The target is SH3 domain-binding glutamic acid-rich-like protein 3, from Otophysi.

Target sequence: MPIIIYMSSASGSKEIKKQQEAIFRFLDAKHIRYYAKDITLHSFLKAEMREKVGNPSALPPQVFNGSQYCGDYEAFSDAMERRMPLSFFKMDS

Starting antibody Fv, heavy chain (HC) and light chain (LC), each numbered sequentially: VH: EVQLVESGGGLVQPGGSLRLSCATSGFTLSSNMMSWVRQPPGKALEWLGFIARSSRGSTTEYSASVKGRFSISRDNSQSILYLQMNTLRAEDSATYYCARFDDDPMSFEYWGQGTSVTVSS VL: DIVMTQSPSSLAVSAGEKVTMSCKSSQSRLLGPNVEIPLAWYQQKPGQSPKLLIYWEEKRESGVPDRFTGSGSGTDFTLTINGVQAEDLAVYYCKQYDYSHTFGGGTKLELK

Predicted complex (target, then binder):
Amino acid sequence: MPIIIYMSSASGSKEIKKQQEAIFRFLDAKHIRYYAKDITLHSFLKAEMREKVGNPSALPPQVFNGSQYCGDYEAFSDAMERRMPLSFFKMDS
Amino acid sequence: EVQLVESGGGLVQPGGSLRLSCATSGFTLSSNMMSWVRQPPGKALEWLGFIARSSRGSTTEYSASVKGRFSISRDNSQSILYLQMNTLRAEDSATYYCARFDDDPMSFEYWGQGTSVTVSS
Amino acid sequence: DIVMTQSPSSLAVSAGEKVTMSCKSSQSRLLGPNVEIPLAWYQQKPGQSPKLLIYWEEKRESGVPDRFTGSGSGTDFTLTINGVQAEDLAVYYCKQYDYSHTFGGGTKLELK
């Protein structure tokens, strides 16, 4: 069950960059492996992200555990405030 | 049961053209990303390109070695994937496989048995 | 351009021995210490099409015996066969997925 993150390496938005960095820093600090899908590399990756999220206007970052949708930055931030970040990643054991 | 069966291989002269077919069954072709992969005799596997799902615009991408000469298409009503090969060269001689890509496992889980292409004068 | 380098190109071992083969990626674009580029191993027996063996660096495909173990991360990956059997005679290919697919040159396994 891999963690997969749709992200943009060429985003002009400081907000999106900060949001992506926050999620990456958390995963790195917890030594959790993940795969990054950079939607700037192909238009089909942006379309894939939006289809899997079910929102044609979805923006990165978008987080999955395998095929399970975990959420966007707002959902991650909320889980952090509730001290339940592993629940956001669907990693409860 | 997922099945992929390639056909249309054979002997062709340099500069010629050939269209390979991959008959698919056990899944909806229009809902899946498909690739072609080749293997020259006694050599390594080489990915050639993909066609994306219809919901993602059926966009195609190709390896540098075949871009401009090969094209991937499909007939969703007949469940057939195609590889059109133009301007063939001796180095295009190989066994050609069709394969289905899935996000789980981000790999090719399903392969056909292959069809042989020989480009020779 | 990713280059996947497999070593050795071939090896011969006795049945029951442990076999280890290497796959190295030229990819150096990592976002952090735990980000990966998906790596898979394929087995191709003589006269057959390739068969997915290991994906996500270490996960066995359904029906693959537990004597097959994938390991490694980043740019260095290993396939191990713990107790080689006659049916394991094949060429083994690693492959990375980064929008395109890049296969290694293969490692041919032979039994003495």

Every structure described here is a model, and every verdict on binding is a prediction resting on how that modelled interface scores, not a laboratory measurement.

Trial 1 makes a single mutation, HC R56Y, in CDR-H2. In the starting design, which serves as the first reference, R56 lies against the target's A47 and E48 and forms salt bridges with the target's E48 and E51. Once R56Y is introduced, the interaction between this binder and the target is predicted to strengthen, so the variant becomes the new reference. Y56 now packs against the target's F44, A47, E48 and E51 and hydrogen-bonds to E51, while the neighboring HC R53 picks up a salt bridge with that same E51. A likely reason is that an aromatic ring suits the greasy surface of F44 and A47 better than a charged chain does, with R53 still there to answer the acid.

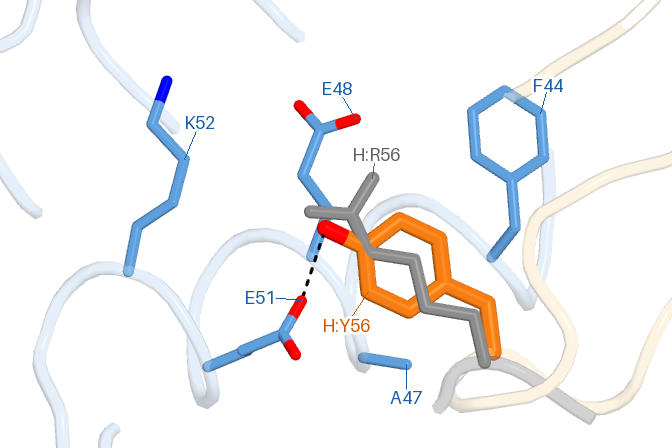
HC R56Y, with the old side chain in gray, the new one in orange and the target's F44, A47, E48, E51 and K52 in blue. The close-ups each come from a single predicted structure, whose polar contacts are dashed; the text follows the consensus of the predictions, so the two can differ.

Trial 2 combines HC Y56G with two CDR-L1 mutations, LC N34A/V35Y. In the reference, HC Y56 makes the contacts just described. LC N34 hydrogen-bonds through its side chain to the backbone of the target's D28, pairs backbone to backbone with the target's Y34, and packs on H31, I32 and Y34; LC V35 packs on Y34. Against the target, the Y56G/N34A/V35Y variant is predicted to perform far worse than the reference, which stays in place. The model finds no placement it trusts for any of the three new residues, so there are no new contacts to interpret. One plausible contribution is that glycine has no side chain with which to replace the tyrosine, but the three changes cannot be separated.

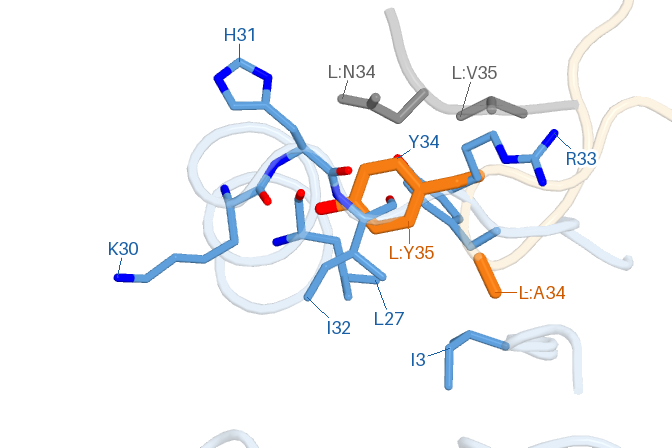
LC N34A/V35Y, with the variant laid onto the earlier design's pose, near the target's I3, L27, K30, H31, I32, R33 and Y34.

Trial 3 introduces HC R53K/D104W and LC E58D. HC R53, in CDR-H2, holds its salt bridge with the target's E51; HC D104, in CDR-H3, only grazes the target's M1; LC E58, in CDR-L2, forms a salt bridge with the target's R33. For this combination, the model expects binding to hold at about the same level, and the reference is unchanged. K53 keeps the salt bridge with E51, and W104 covers the target's M1, P2 and G66. In exchange, D58 has no lasting contact, and LC E36 and E57 lose their contacts with the target's Y35. The new aromatic packing may roughly offset those losses.

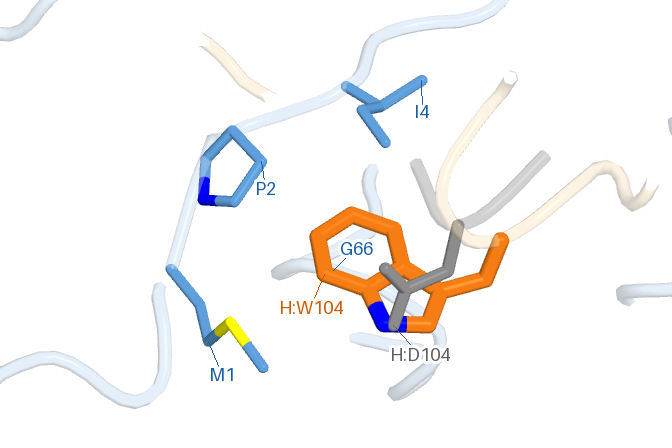
HC D104W beside the target's M1, P2, I4 and G66.

Trial 4 pairs two light-chain mutations, LC P38L/K59R. P38, in CDR-L1, packs on the target's Y35, and K59, in CDR-L2, sits at the margin near the target's M1. Under P38L/K59R, binding to the target is predicted to be worse, so the reference remains. L38 still packs on Y35 and R59 now rests on M1, yet LC E36 and E57 again lose their contacts with Y35. Those same losses came with no net penalty in trial 3, so the contacts alone do not explain this result.

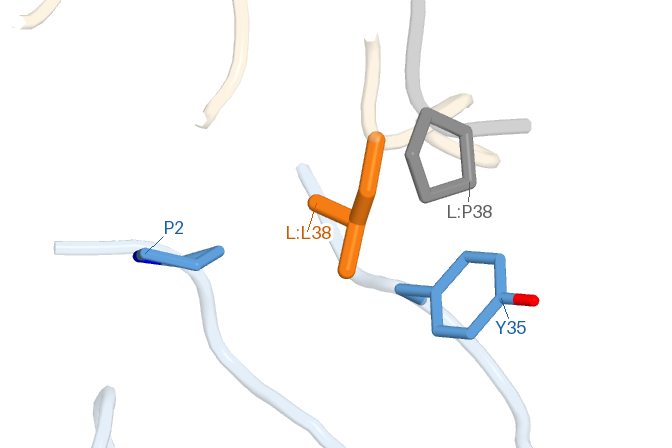
LC P38L beside the target's P2 and Y35.

Trial 5 joins HC Y56K with LC W56L, two different positions that share a number, one in CDR-H2 and the other in CDR-L2. HC Y56 packs on the target's F44, A47, E48 and E51 and hydrogen-bonds to E51, while LC W56 packs on the target's M1, P2 and Y35. It seems that Y56K/W56L, when placed in the reference, is strongly unfavorable to predicted binding, and it is not carried forward. K56 gains a salt bridge with E51 but gives up F44, and HC R53 loses its own salt bridge with E51. L56 keeps P2 and Y35 but no longer reaches M1. Both positions trade an aromatic ring for a side chain without one, which probably costs packing that the new charge pair does not repay.

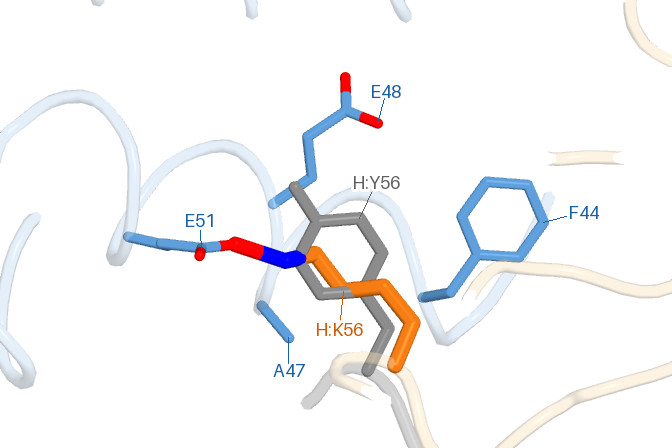
HC Y56K beside the target's F44, A47, E48 and E51.

Trial 6 changes two CDR-L1 residues, LC G32H/V35A. G32 comes only marginally close to the target's D28, and V35 packs on the target's Y34. Once G32H/V35A is introduced, the interaction is predicted to strengthen, and this variant becomes the reference. The local changes are modest: H32 makes no lasting contact, and A35 still packs on Y34. Elsewhere, HC F50 adds packing on the target's H42, and the backbone of LC G72 hydrogen-bonds to the target's R33, while HC E61 loses its hydrogen bond to H42. These contacts give no clear reason for the gain, nor do they say which mutation matters.

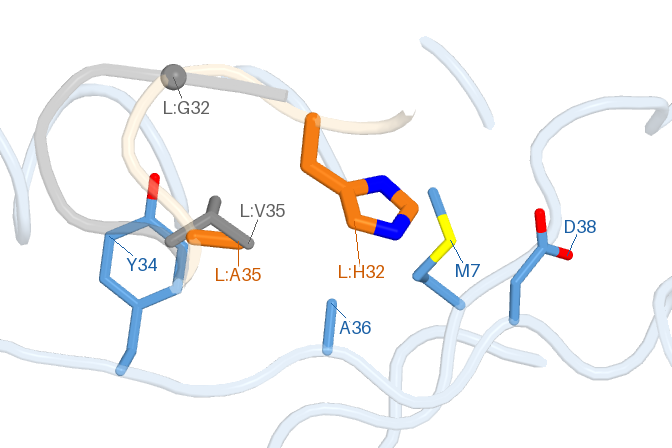
LC G32H/V35A, with the old binder laid onto the new pose, near the target's M7, Y34, A36 and D38.

Trial 7 brings together HC M106E, in CDR-H3, and LC Y99V, in CDR-L3. In the reference, M106 merely brushes the target's M1, and Y99 packs on the target's L41 and F44. Against the target, the M106E/Y99V variant is predicted to perform better than the reference and replaces it. E106 forms a salt bridge with the target's K37, although it also sits close to the target's E48, which carries the same charge. V99 packs on L41 and H42. The opposite charge facing K37 is a reasonable candidate for the gain, but the valine may contribute too.

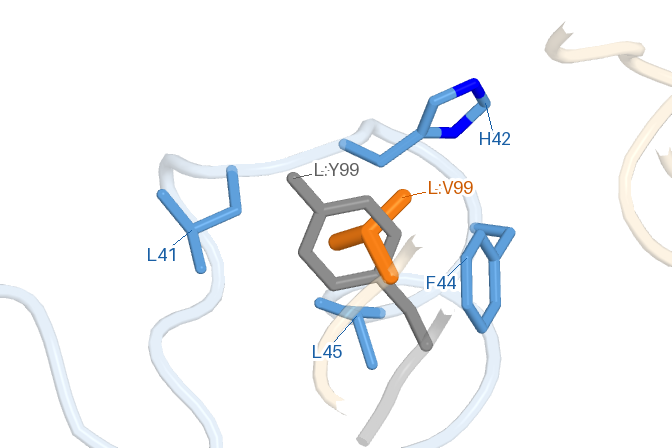
LC Y99V beside the target's L41, H42, F44 and L45.

Trial 8 makes three light-chain mutations, LC H32Y/W56M/V99L. In the new reference, H32 packs on the target's F24 and hydrogen-bonds to Y34; W56 packs on the target's P2, I4 and Y35; V99 packs on the target's L41 and H42. For H32Y/W56M/V99L, the model expects binding to fall, and the reference stands. L99 spreads over L41, H42, F44 and L45, and Y32 packs on the target's E21 and F24. However, Y32 lacks the hydrogen bond to Y34, M56 loses I4, and HC E106 loses its salt bridge with K37. The wider greasy contact probably fails to make up for the lost polar ones.

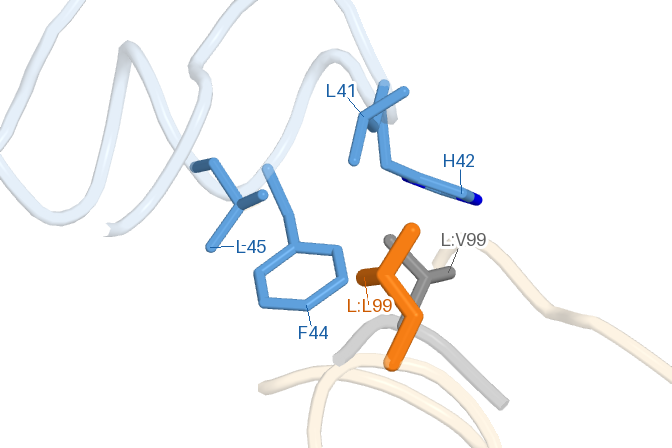
LC V99L beside the target's L41, H42, F44 and L45.

Trial 9 combines HC Y56E with LC A35W. HC Y56 still packs on the target's F44, A47, E48 and E51 and hydrogen-bonds to E51; LC A35 packs on the target's Y34. Under Y56E/A35W, binding to the target is predicted to be worse, and the reference is kept. E56 retains F44 and A47 but now sits near E48, like charge beside like charge, and HC R53 shifts its salt bridge from E51 to E48. W35 packs on Y34 and A36. A negative side chain is likely a poor fit for this acidic stretch of the target, though the bulky W35 may share the blame.

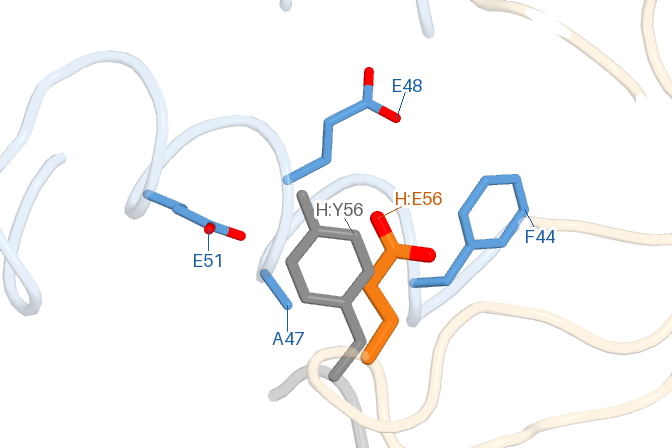
HC Y56E beside the target's F44, A47, E48 and E51.

Trial 10 introduces HC E106D and LC L31Y/K59Y. E106 has its salt bridge with the target's K37, L31 in CDR-L1 packs on the target's S9 and D38, and K59 has no lasting target contact. It seems that E106D/L31Y/K59Y, when placed in the reference, is favorable to predicted binding, and it becomes the new reference. D106 keeps the salt bridge with K37 and the awkward closeness to E48. Y31 packs on the target's A36, D38 and L41, and its side chain hydrogen-bonds to the backbone of A36. Y59 covers the target's M1 and P2. The tyrosines probably help by offering both a ring for packing and a polar hydroxyl, but the credit cannot be divided among the three mutations.

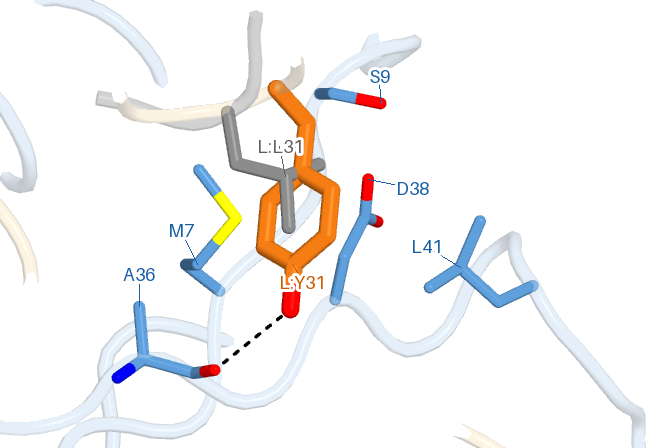
LC L31Y beside the target's M7, S9, A36, D38 and L41.

Trial 11 tests LC Y55G/Y59N. Y55, a framework residue, lies at the edge of the target's M1, while Y59 packs on M1 and P2. Once Y55G/Y59N is introduced, the interaction between this binder and the target is predicted to weaken, so the reference holds its place. Neither G55 nor N59 keeps a lasting contact. In CDR-H3, D103 takes over the salt bridge with the target's K37 from D106, and P105 packs on M1. Losing aromatic cover over M1 and P2 is the likeliest cause.

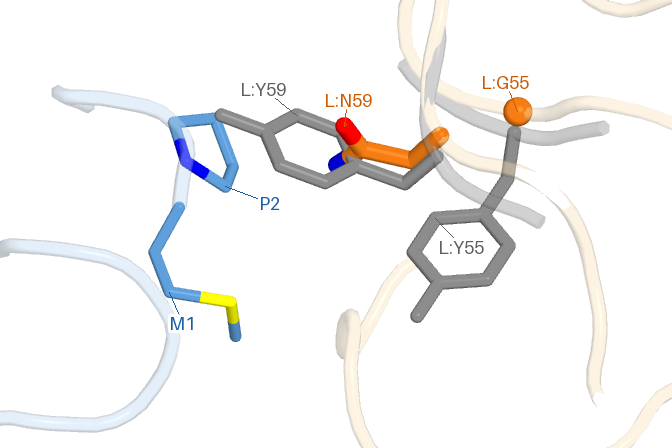
LC Y59N/Y55G beside the target's M1 and P2.

Trial 12 groups HC A52S with LC E36F/I37L. HC A52 lightly touches the target's F44, and LC I37 does the same to Y35. LC E36 is far more engaged: it forms a salt bridge with the target's R33, packs on R33, Y34 and Y35, and pairs backbone to backbone with Y34. Against the target, the A52S/E36F/I37L variant is predicted to perform far worse than the reference, which is retained. F36 keeps the backbone pairing and the packing on R33 and Y34, but loses the salt bridge and Y35. Removing the negative charge opposite R33 is a probable cause, although the two quieter mutations came along with it.

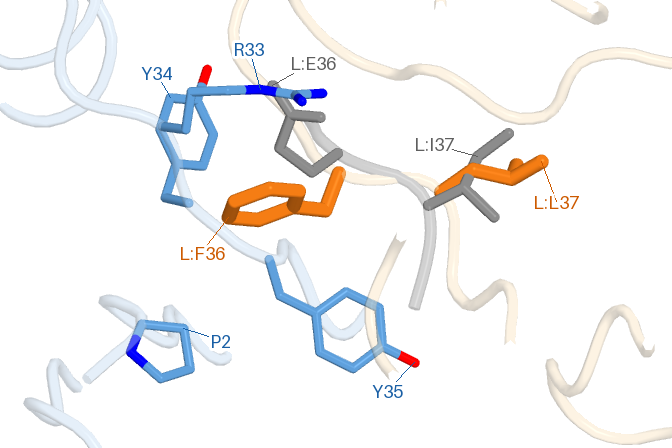
LC E36F/I37L beside the target's P2, R33, Y34 and Y35.

Trial 13 is a single mutation, HC R53H. R53 forms a salt bridge with the target's E51. For R53H, the model expects binding to fall, and the reference is unchanged. H53 only skims E51, and the salt bridge is gone. Histidine is mostly uncharged near neutral pH, so it is probably a weaker partner for an acid than arginine; the lysine of trial 3, which kept its charge, also kept the salt bridge.

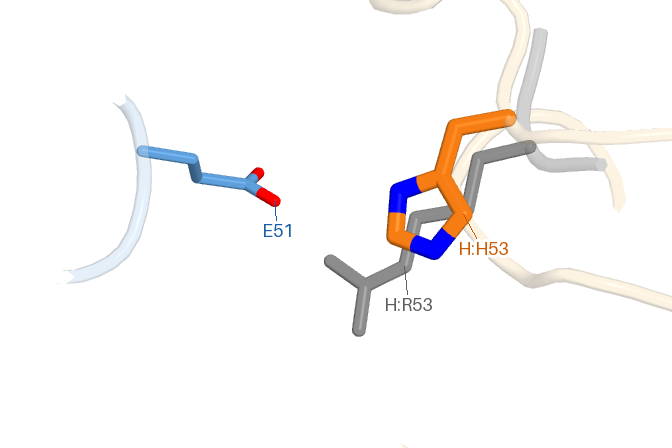
HC R53H beside the target's E51.

Trial 14 combines HC F50W/D106F with LC N34E. F50 packs on the target's H42 and F44, D106 forms its salt bridge with K37, and N34 packs on and hydrogen-bonds to the target's D28. Under F50W/D106F/N34E, binding to the target is predicted to be far worse, and the variant is set aside. W50 keeps the contacts of F50. F106 turns to the target's M1 and S67, leaving K37 without that partner, while E34 places a negative charge next to D28. Poorer charge matching at these two sites probably contributes, in shares that cannot be told apart.

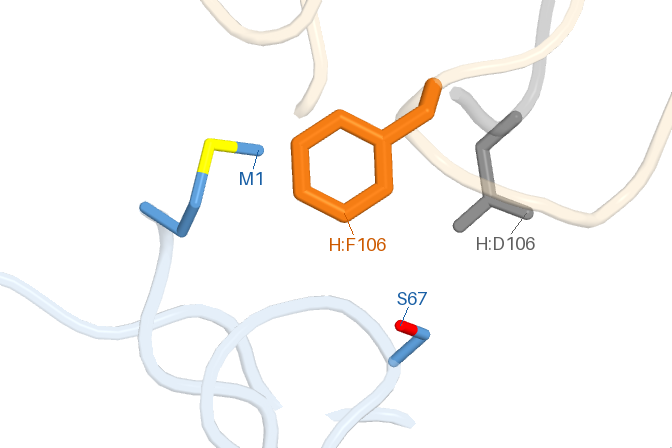
HC D106F, with the old binder laid onto the new pose, near the target's M1 and S67.

Trial 15 pairs LC Y55W with LC E57V. Y55 lies at the edge of the target's M1; E57, in CDR-L2, forms a salt bridge with the target's R33 and both packs on and hydrogen-bonds to Y35. It seems that Y55W/E57V, when placed in the reference, is unfavorable to predicted binding, and the reference stays. W55 gains packing on M1 and P2, but V57 hardly meets R33 and loses Y35. Valine can offer neither a charge nor a side-chain hydrogen bond, which probably outweighs the tryptophan's added surface.

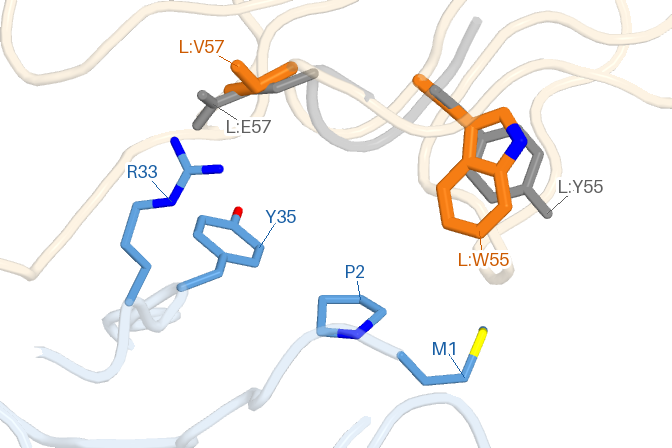
LC E57V/Y55W beside the target's M1, P2, R33 and Y35.

Trial 16 returns to LC position 36 with one mutation, E36L. E36 has the same contacts with R33, Y34 and Y35 as before trial 12. Once E36L is introduced, the interaction is predicted to weaken greatly, and the reference is not replaced. L36 keeps the backbone pairing with Y34 and packs on R33 and Y34, but the salt bridge and the contact with Y35 are lost, just as with phenylalanine. With no other mutation present, the drop belongs to this position, and the missing charge opposite R33 is the likely reason.

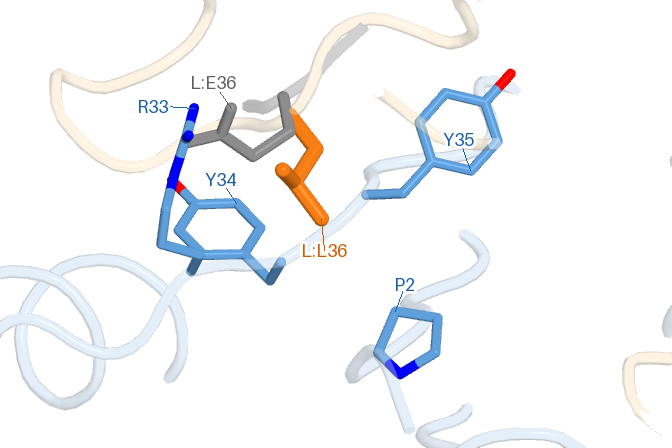
LC E36L beside the target's P2, R33, Y34 and Y35.

The best design overall is therefore the one from trial 10, predicted to bind far better than the starting antibody: VH: EVQLVESGGGLVQPGGSLRLSCATSGFTLSSNMMSWVRQPPGKALEWLGFIARSSYGSTTEYSASVKGRFSISRDNSQSILYLQMNTLRAEDSATYYCARFDDDPDSFEYWGQGTSVTVSS VL: DIVMTQSPSSLAVSAGEKVTMSCKSSQSRLYHPNAEIPLAWYQQKPGQSPKLLIYWEEYRESGVPDRFTGSGSGTDFTLTINGVQAEDLAVYYCKQYDVSHTFGGGTKLELK

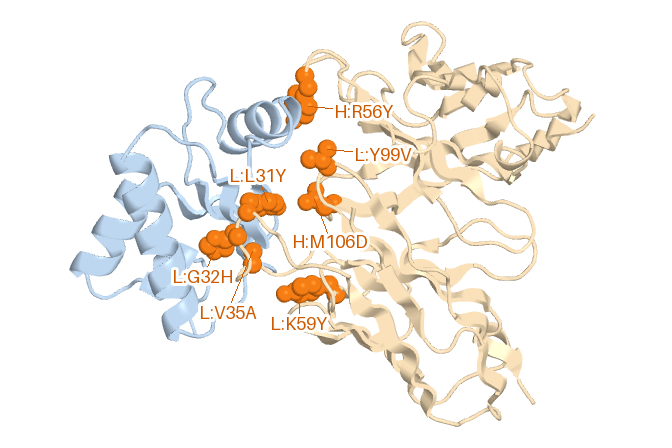
The whole final complex, with the target in pale blue, the binder in pale orange and the side chains that differ from the start as orange spheres.

Taken together, the predictions favor a binder that matches this target's charges and covers its greasy patches with well-placed rings. The clearest lessons come from mutations made alone. At LC 36, they favor glutamate facing the target's R33; leucine keeps much of the packing and still fares far worse. At HC 53, they favor arginine facing E51 over histidine, and lysine appears tolerable within a mixed variant. At HC 56, they favor tyrosine over arginine beside F44, A47 and E51; glycine, lysine and glutamate all appear in weaker variants, though always with other mutations.

The remaining lessons are more tentative, because the mutations came in groups. An acidic residue at HC 106, facing K37, appears in both variants that improved after changes there, while phenylalanine appears in a much weaker one. Tyrosines at LC 31 and 59 arrived together with a gain, and tryptophan at LC 56 looks worth keeping over leucine or methionine. LC 35 seems to prefer a small alanine to a bulky ring, and LC 34 an asparagine near D28 to alanine or glutamate. Glutamate at LC 57 also looks useful beside R33 and Y35. What to avoid follows from the same pattern: negative charge added next to E48 or D28, greasy side chains where R33 or K37 needs an acid, and extra packing bought at the price of a salt bridge.